Engineer: A phenylalanine on a target helix meets several side chains of this nanobody at once. The target is Transmembrane protein 256 homolog from Mesangiospermae.

Its sequence is: MRMVIPTDPMLWHKVAAVSGVAALGLGTYGAHMFRPQNPRYKEIWQTASLYHLVHTAALVGAPITKRPNIFGGLLTTGIVLFSGTCYTVAYLEDRKFSSPAPIGGFAFIAAWASLLF

The starting nanobody is: EVQLVESGGRLVRTGGSLRLSCAASGRTEGIIAMGWFRQAPGKEREVVAAIVPKVGATWHADFVKGRFTISRDNAKNTVYLQMNSLKPEDTAVYYCAAIAIVGGGSPSFYWGQGTQVTVSS

A model of the two together, with the target as the first chain:
């Protein structure tokens, strides 16, 4: 059975482009404008920014992988759930919204592992 | 789909050891990664350890490094969590999780029911 629908070959480059612009904007905000009351939250923001940028760079390579939609989809899931959650927690200075972040981290691990298949 | 069944949770004394098991069944050939999460009462769920079963690569959270070890038995489609030097703060429900590709579709997350680990003073 062949159920694969052809995917826009530029899809993951477009996702990486949007994510990359967002990562630079959020990184600039974190470095120059984000002034949390508890400095621990600046560290959380910086971690979110690092993972966001690194995995955005990885998205650029998704089209040349064996399973671009798996690699790209899992990276995007990780960016949204890990970095997005960490940015939210840091901005609100409230850890009660932190529960999606570990799931995002697990998605990142699966993304890198998918390259071995 | 994929079904995950945890076992091995029980009451143990501080300093004791325990091994949890997670048996995977169903369409296990699509499993990309498996791992253990835990959730203590009133606390957020957190990732404890992860493994890529096909190659054996592992990751452990810093708060368990040196005490817990994730491992696998691919013949049984089972992953384990060996927990040594247990502390009362390790008391939680431990959940097995997997990420797997289903029928050529998008990757999906699967969760077990959880197994209770209680560490007494």

Analyst: The structures and outcomes here all come from a structural model, so they are plausible but unverified. Numbering runs sequentially along each chain, not by an antibody scheme. Each trial is compared with the best design so far, the reference.

Engineer: What does G105D do in the binder's CDR3?

Analyst: Predicted affinity increases greatly, and this becomes the reference. Glycine has no stable contact, while aspartate brushes target Asn69 and Ile70. Elsewhere, binder Glu44 and Lys54 gain hydrogen bonds to target Ser99 and the Leu116 backbone, respectively. Binder Ala97 meets target Phe106, while binder Phe109 leaves target Ile103 and Phe106. The benefit may come from this wider resettling.

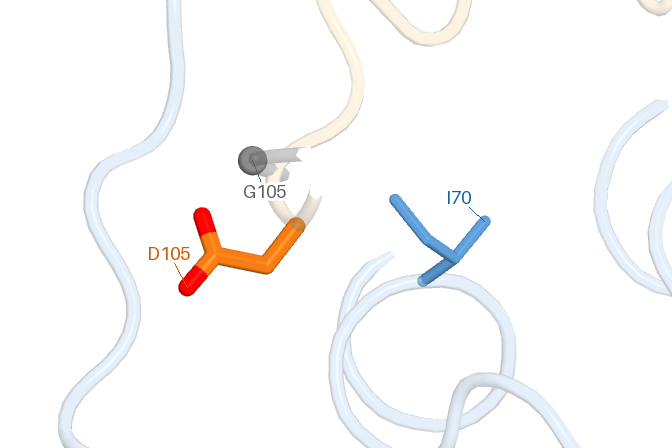
G105D near target Ile70, with the old binder laid onto the new pose, the old residue gray, the new orange and the target blue. Throughout, dashed lines are the polar contacts of just the one model drawn; the discussion ignores those that don't recur across predictions.

Engineer: And K54V, in CDR2?

Analyst: Computed binding goes down, so lysine stays. Both residues rest against target Phe117, but valine loses the hydrogen bond to the target's Leu116 backbone. Its side chain has no donor, which probably costs more than binder Asp105 gains by settling against target Asn69.

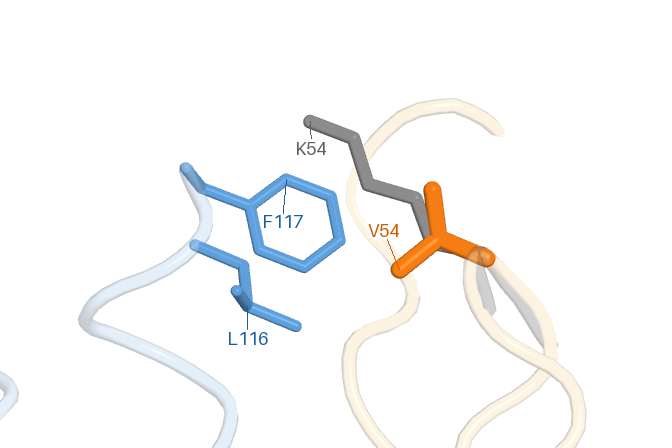
K54V beside target Leu116 and Phe117.

Engineer: What about I31M+V55W, across CDR1 and CDR2?

Analyst: The pair is predicted to weaken binding. Binder position 31 still grazes target Phe117, and position 55 still lies against target Leu116. The larger tryptophan finds no extra partner, but the contacts don't explain the loss.

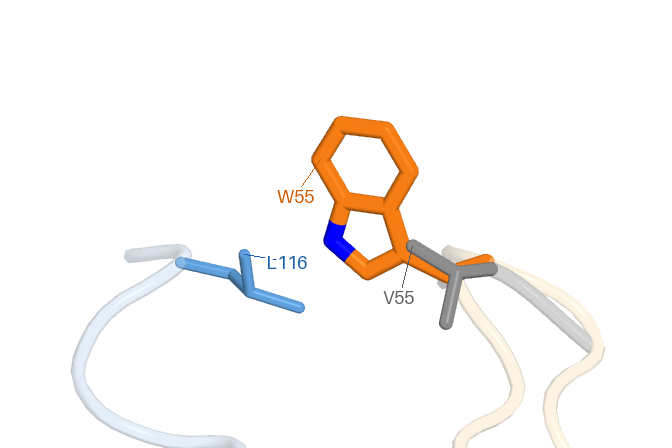
V55W beside target Leu116.

Engineer: How does G35L+V52I fare in those same loops?

Analyst: Predicted binding is much weaker, with no reliable placement of the binder. In the reference, binder Gly35 just reaches target Phe106, and binder Val52 sits against target Ala113. Both swaps add bulk, so crowding is plausible at either spot.

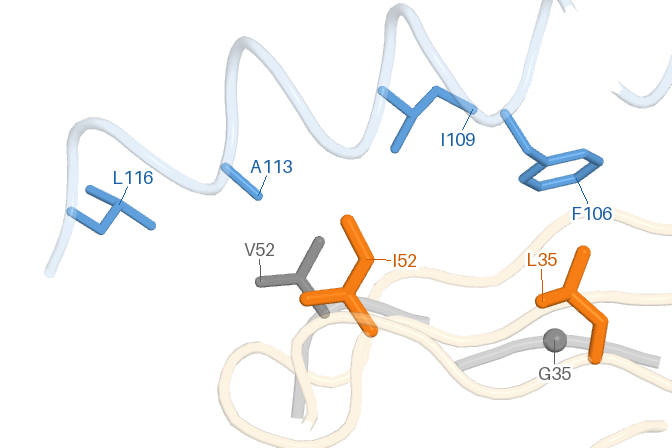
G35L+V52I with target Phe106, Ile109, Ala113 and Leu116.

Engineer: Back in CDR3, what happens with F109I?

Analyst: Predicted affinity decreases. Binder Phe109 touches target Leu74 and shares a backbone hydrogen bond with target Met1. Isoleucine contacts target Phe106 instead, and binder Glu44 loses its hydrogen bond to target Ser99. The branched side chain may shift the loop, giving up more than it gains.

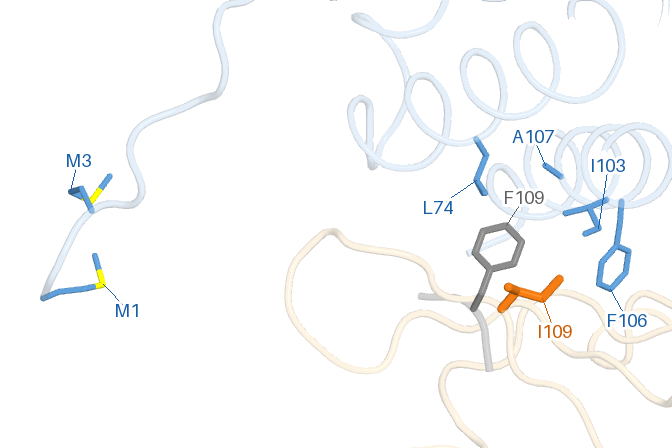
F109I with target Met1, Met3, Leu74, Ile103, Phe106 and Ala107.

Engineer: And G35W alone, in CDR1?

Analyst: Computed binding goes down sharply, and no dependable pose emerges. Glycine has only a hydrogen for a side chain, so its light touch on target Phe106 may reflect room left for that ring. Tryptophan would likely compete for the space.

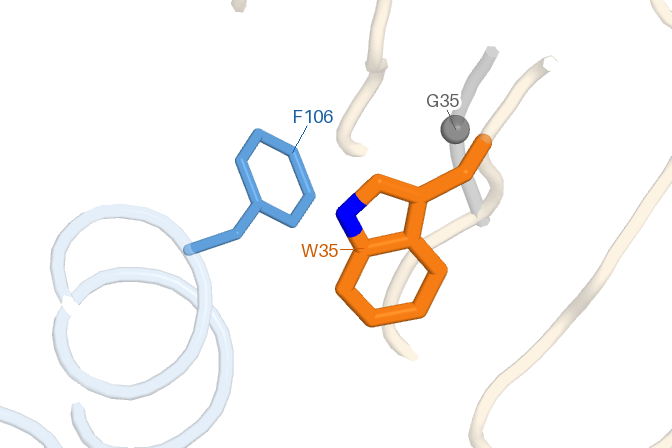
G35W beside target Phe106.

Engineer: What comes of I32L+G104D, in CDR1 and CDR3?

Analyst: Predicted binding is stronger, and both swaps enter the reference. Leucine keeps isoleucine's contacts with target Ala110, Ser114 and Phe117 but drops Ala113. Binder Gly104 grazes target Arg67, whereas aspartate has no lasting partner. Binder Lys54 trades its hydrogen bond for packing against target Leu116, and binder Trp59 leaves target Ile109. These contacts don't account for the gain, and neither swap can take sole credit.

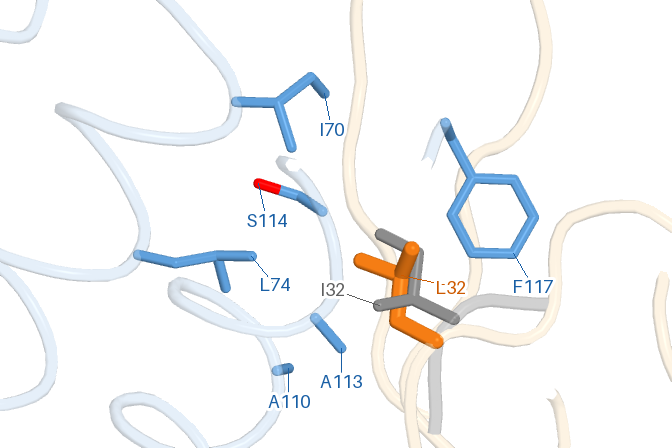
I32L with target Ile70, Leu74, Ala110, Ala113, Ser114 and Phe117.

Engineer: How about F109P in CDR3?

Analyst: It is predicted to weaken binding. In this reference, binder Phe109 lies against target Met1, Leu74 and Ile103, with a backbone hydrogen bond to Met1. Proline holds none of these. It lacks both the aromatic ring and a backbone NH, and either absence could matter.

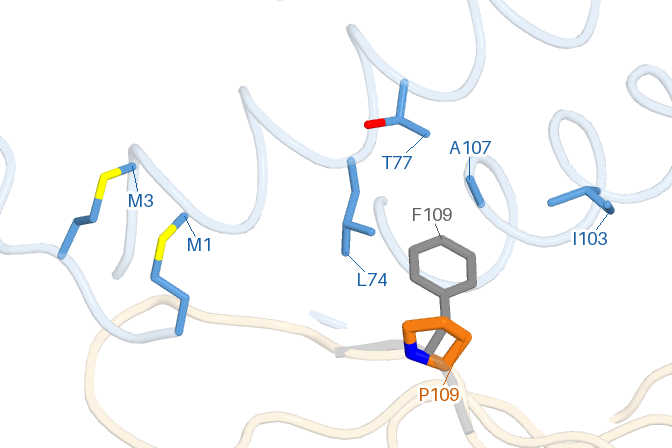
F109P with target Met1, Met3, Leu74, Thr77, Ile103 and Ala107.

Engineer: What do two methionines do, A33M+S106M, in CDR1 and CDR3?

Analyst: Predicted affinity decreases greatly. Binder Met33 adds target Ile109 to alanine's partners, Phe106 and Ala110. Binder Met106 touches target Asn69 but gives up serine's hydrogen bond to the target's Met3 backbone. Binder Leu32 also loses target Ala110, and binder Lys54 loses target Leu116, suggesting that the added bulk displaces existing contacts.

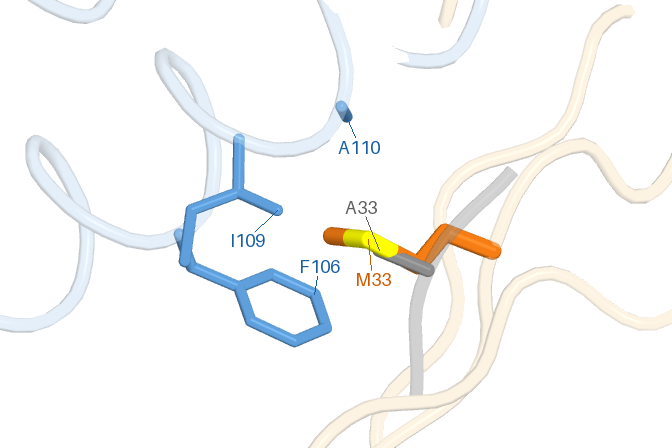
A33M beside target Phe106, Ile109 and Ala110.

Engineer: And G35V in CDR1?

Analyst: Predicted binding is far weaker, without a trustworthy pose. Valine is much smaller than tryptophan, but it branches right beside the backbone. Even that seems too much where glycine skims target Phe106.

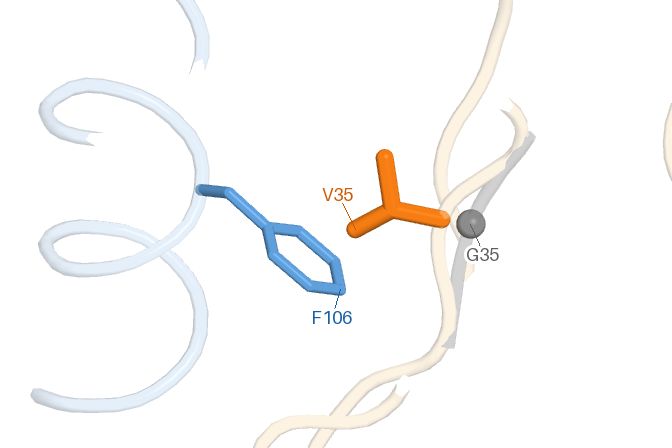
G35V near target Phe106, with the variant laid onto the earlier design's pose.

Engineer: L32V+I101V shortens side chains in CDR1 and CDR3. What follows?

Analyst: Computed binding goes down steeply. Binder Val32 keeps target Ala110, Ser114 and Phe117 and adds Ala113, while position 101 stays on target Ile70. Only binder Lys54's contact with target Leu116 disappears. Shorter side chains may fill the interface less snugly, but the contacts alone don't explain so large a drop.

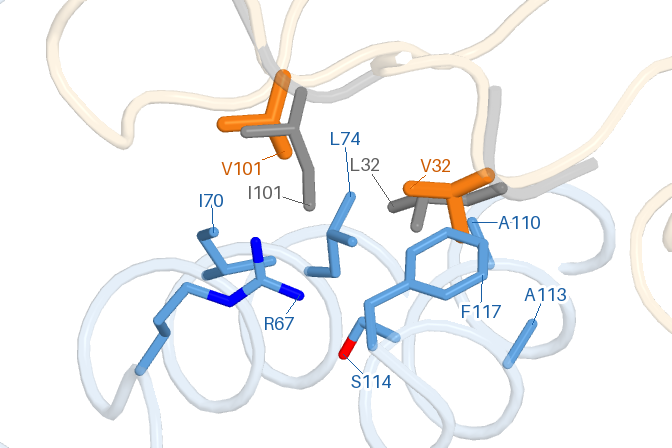
L32V+I101V with target Arg67, Ile70, Leu74, Ala110, Ala113, Ser114 and Phe117.

Engineer: What about E29F+G103S, also in CDR1 and CDR3?

Analyst: Together they are predicted to strengthen binding, and the reference takes both. Binder Phe29 only brushes target Phe117, as glutamate does, and binder Ser103 makes a faint contact with target Ile70 that glycine lacks. The clearer changes are nearby: binder Leu32 gains target Ala113, binder Ile101 gains target Phe117, and binder Asp104 forms a salt bridge with target Arg67. The pair may work by positioning its neighbours.

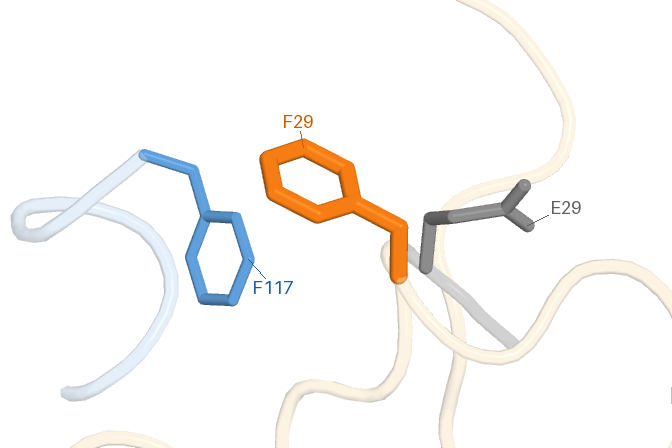
E29F beside target Phe117.

Engineer: And V55T+F109I, in CDR2 and CDR3?

Analyst: Predicted affinity is about the same, so the reference stands. The more polar threonine loosens valine's contact with target Leu116. Binder Phe109 now only skims target Ile103, Phe106 and Ala107, whereas isoleucine rests on Phe106, and binder Trp111 gains target Ile103. Gains and losses may cancel, or F109I may cost less now that phenylalanine holds so little.

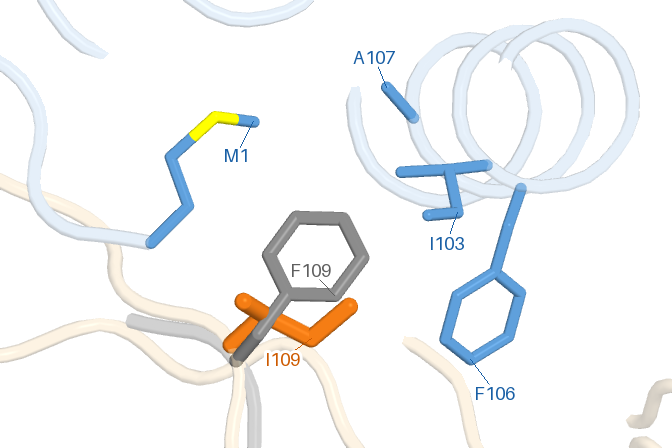
F109I with target Met1, Ile103, Phe106 and Ala107.

Engineer: How does K54W+D105Q do in those two loops?

Analyst: Predicted binding is much weaker. Tryptophan keeps lysine's contacts with target Leu116 and Phe117, and glutamine, like aspartate, hydrogen bonds to target Asn69. Binder Val55, however, loses target Leu116. The bulky ring may disturb its neighbour, or the removed charges may matter, and this trial cannot separate those explanations.

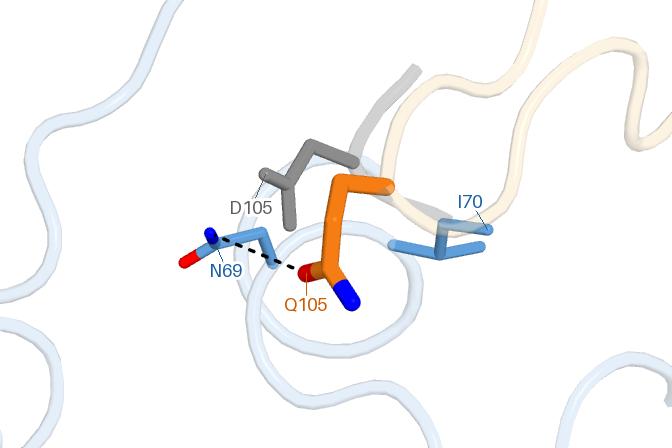
D105Q beside target Asn69 and Ile70.

Engineer: What does M34V+D104E change, in CDR1 and CDR3?

Analyst: Computed binding is essentially unchanged, and neither swap is kept. Binder position 34 grazes target Phe106 either way. Glutamate preserves aspartate's salt bridge to target Arg67, suggesting that charge matters more there than length.

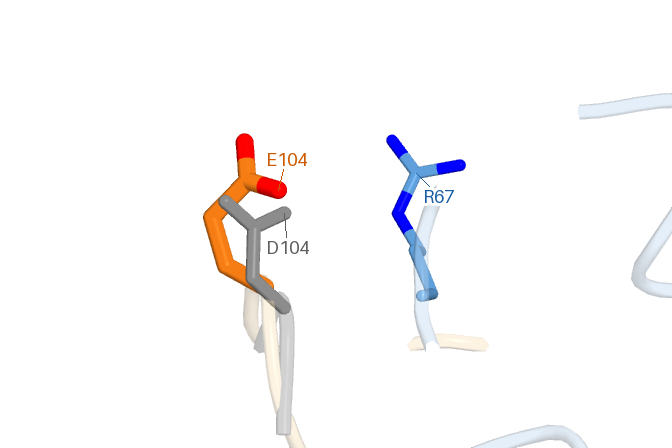
D104E beside target Arg67.

Engineer: And L32E+I99L, again in CDR1 and CDR3?

Analyst: Predicted affinity decreases sharply, and the binder has no credible pose. In the reference, binder Leu32 covers target Ala110, Ala113, Ser114 and Phe117, while binder Ile99 meets target Leu74, Phe106 and Ala110. Burying a charge on this mostly nonpolar surface is probably costly, and leucine's different branching at 99 may also fit poorly.

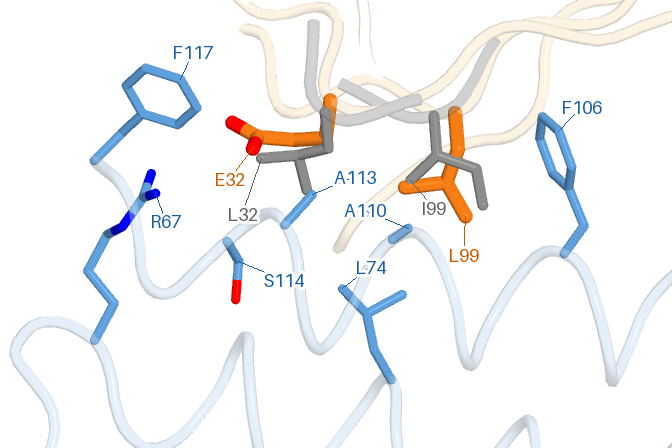
L32E+I99L with target Arg67, Leu74, Phe106, Ala110, Ala113, Ser114 and Phe117.

Engineer: What about G35N+I101F in the same loops?

Analyst: Computed binding goes down. Asparagine presses on target Phe106 more than glycine does, and phenylalanine keeps isoleucine's contacts with target Arg67, Ile70 and Phe117. Binder Asp104 adds packing against target Arg67, but binder Ala50 loses target Phe106 and binder Glu44 loses its packing against target Ser99. A side chain can therefore fit at 35, though perhaps at its neighbours' expense.

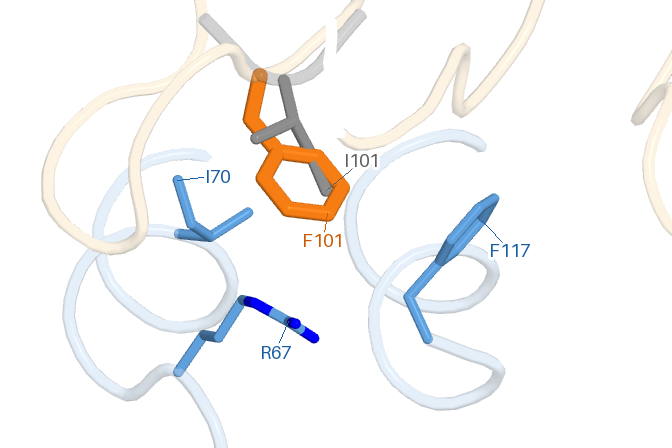
I101F with target Arg67, Ile70 and Phe117.

Engineer: How does L32D+A50P fare, in CDR1 and CDR2?

Analyst: The pair is predicted to weaken binding. Aspartate retains target Ala110 and Ser114 but loses leucine's reach to Ala113 and Phe117. Proline keeps alanine's contact with target Phe106 and adds Ile109. Binder Trp59 also gains target Ile109 and binder Ile101 gains target Ser114, while binder Val55 leaves target Leu116. The additions may not repay the lost hydrophobic cover.

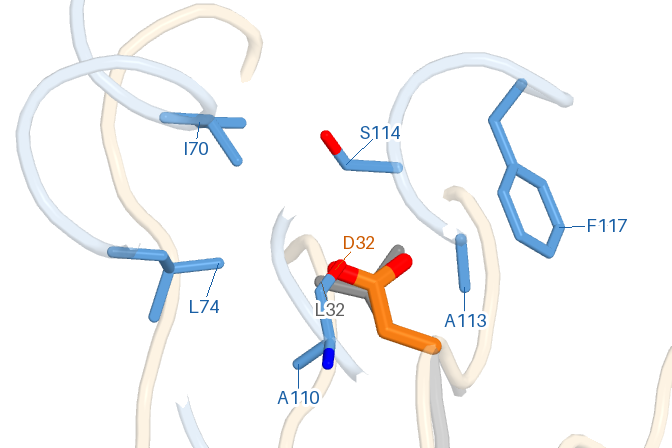
L32D with target Ile70, Leu74, Ala110, Ala113, Ser114 and Phe117.

Engineer: And V52W+I99L, in CDR2 and CDR3?

Analyst: Predicted binding is far weaker, with no settled pose. Tryptophan may be too large where binder Val52 meets target Ala113, and leucine may disrupt binder Ile99's fit against target Leu74, Phe106 and Ala110. Both trials containing I99L lose the pose, but neither isolates it.

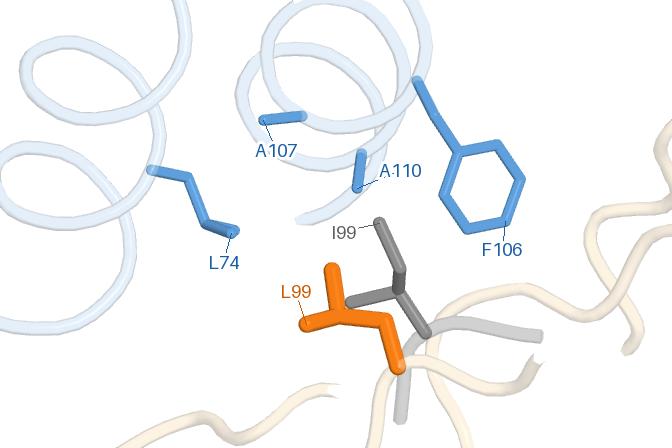
I99L with target Leu74, Phe106, Ala107 and Ala110.

Engineer: Which design comes out best overall?

Analyst: The one carrying E29F+I32L+G103S+G104D+G105D. Its predicted binding is far stronger than the starting design's, and its interface is modelled with confidence.

Its sequence is: EVQLVESGGRLVRTGGSLRLSCAASGRTFGILAMGWFRQAPGKEREVVAAIVPKVGATWHADFVKGRFTISRDNAKNTVYLQMNSLKPEDTAVYYCAAIAIVSDDSPSFYWGQGTQVTVSS

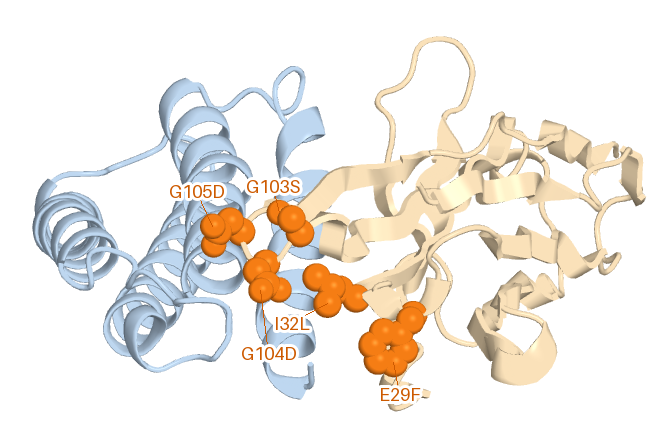
The whole final complex, with the target pale blue, the binder pale orange and side chains that differ from the start as orange spheres.

Engineer: So what does this target want from a binder?

Analyst: The predictions favor a closely fitted nonpolar face. Target Phe106 is surrounded by the binder's small Ala33, Ala50 and Ala97, together with Phe37 and Ile99, and glycine is preferred at binder position 35. Binder Leu32, Val52, Lys54 and Val55 cover the target from Ala110 to Phe117, while binder Ile101 and Pro107 cover the patch around target Ile70.

At the edge, they favor polar partners: an acidic residue at binder 104 for target Arg67, binder Glu44 for target Ser99, and binder Asp105 for target Asn69. Of the kept swaps, only G105D has its predicted benefit shown alone.

They disfavor bulk at binder 35, valine at 54 and proline at 109. Less certainly, because those swaps come in pairs, they also disfavor a negative charge at 32, larger residues at 33 or 52, and reshaping the isoleucines at 99 and 101.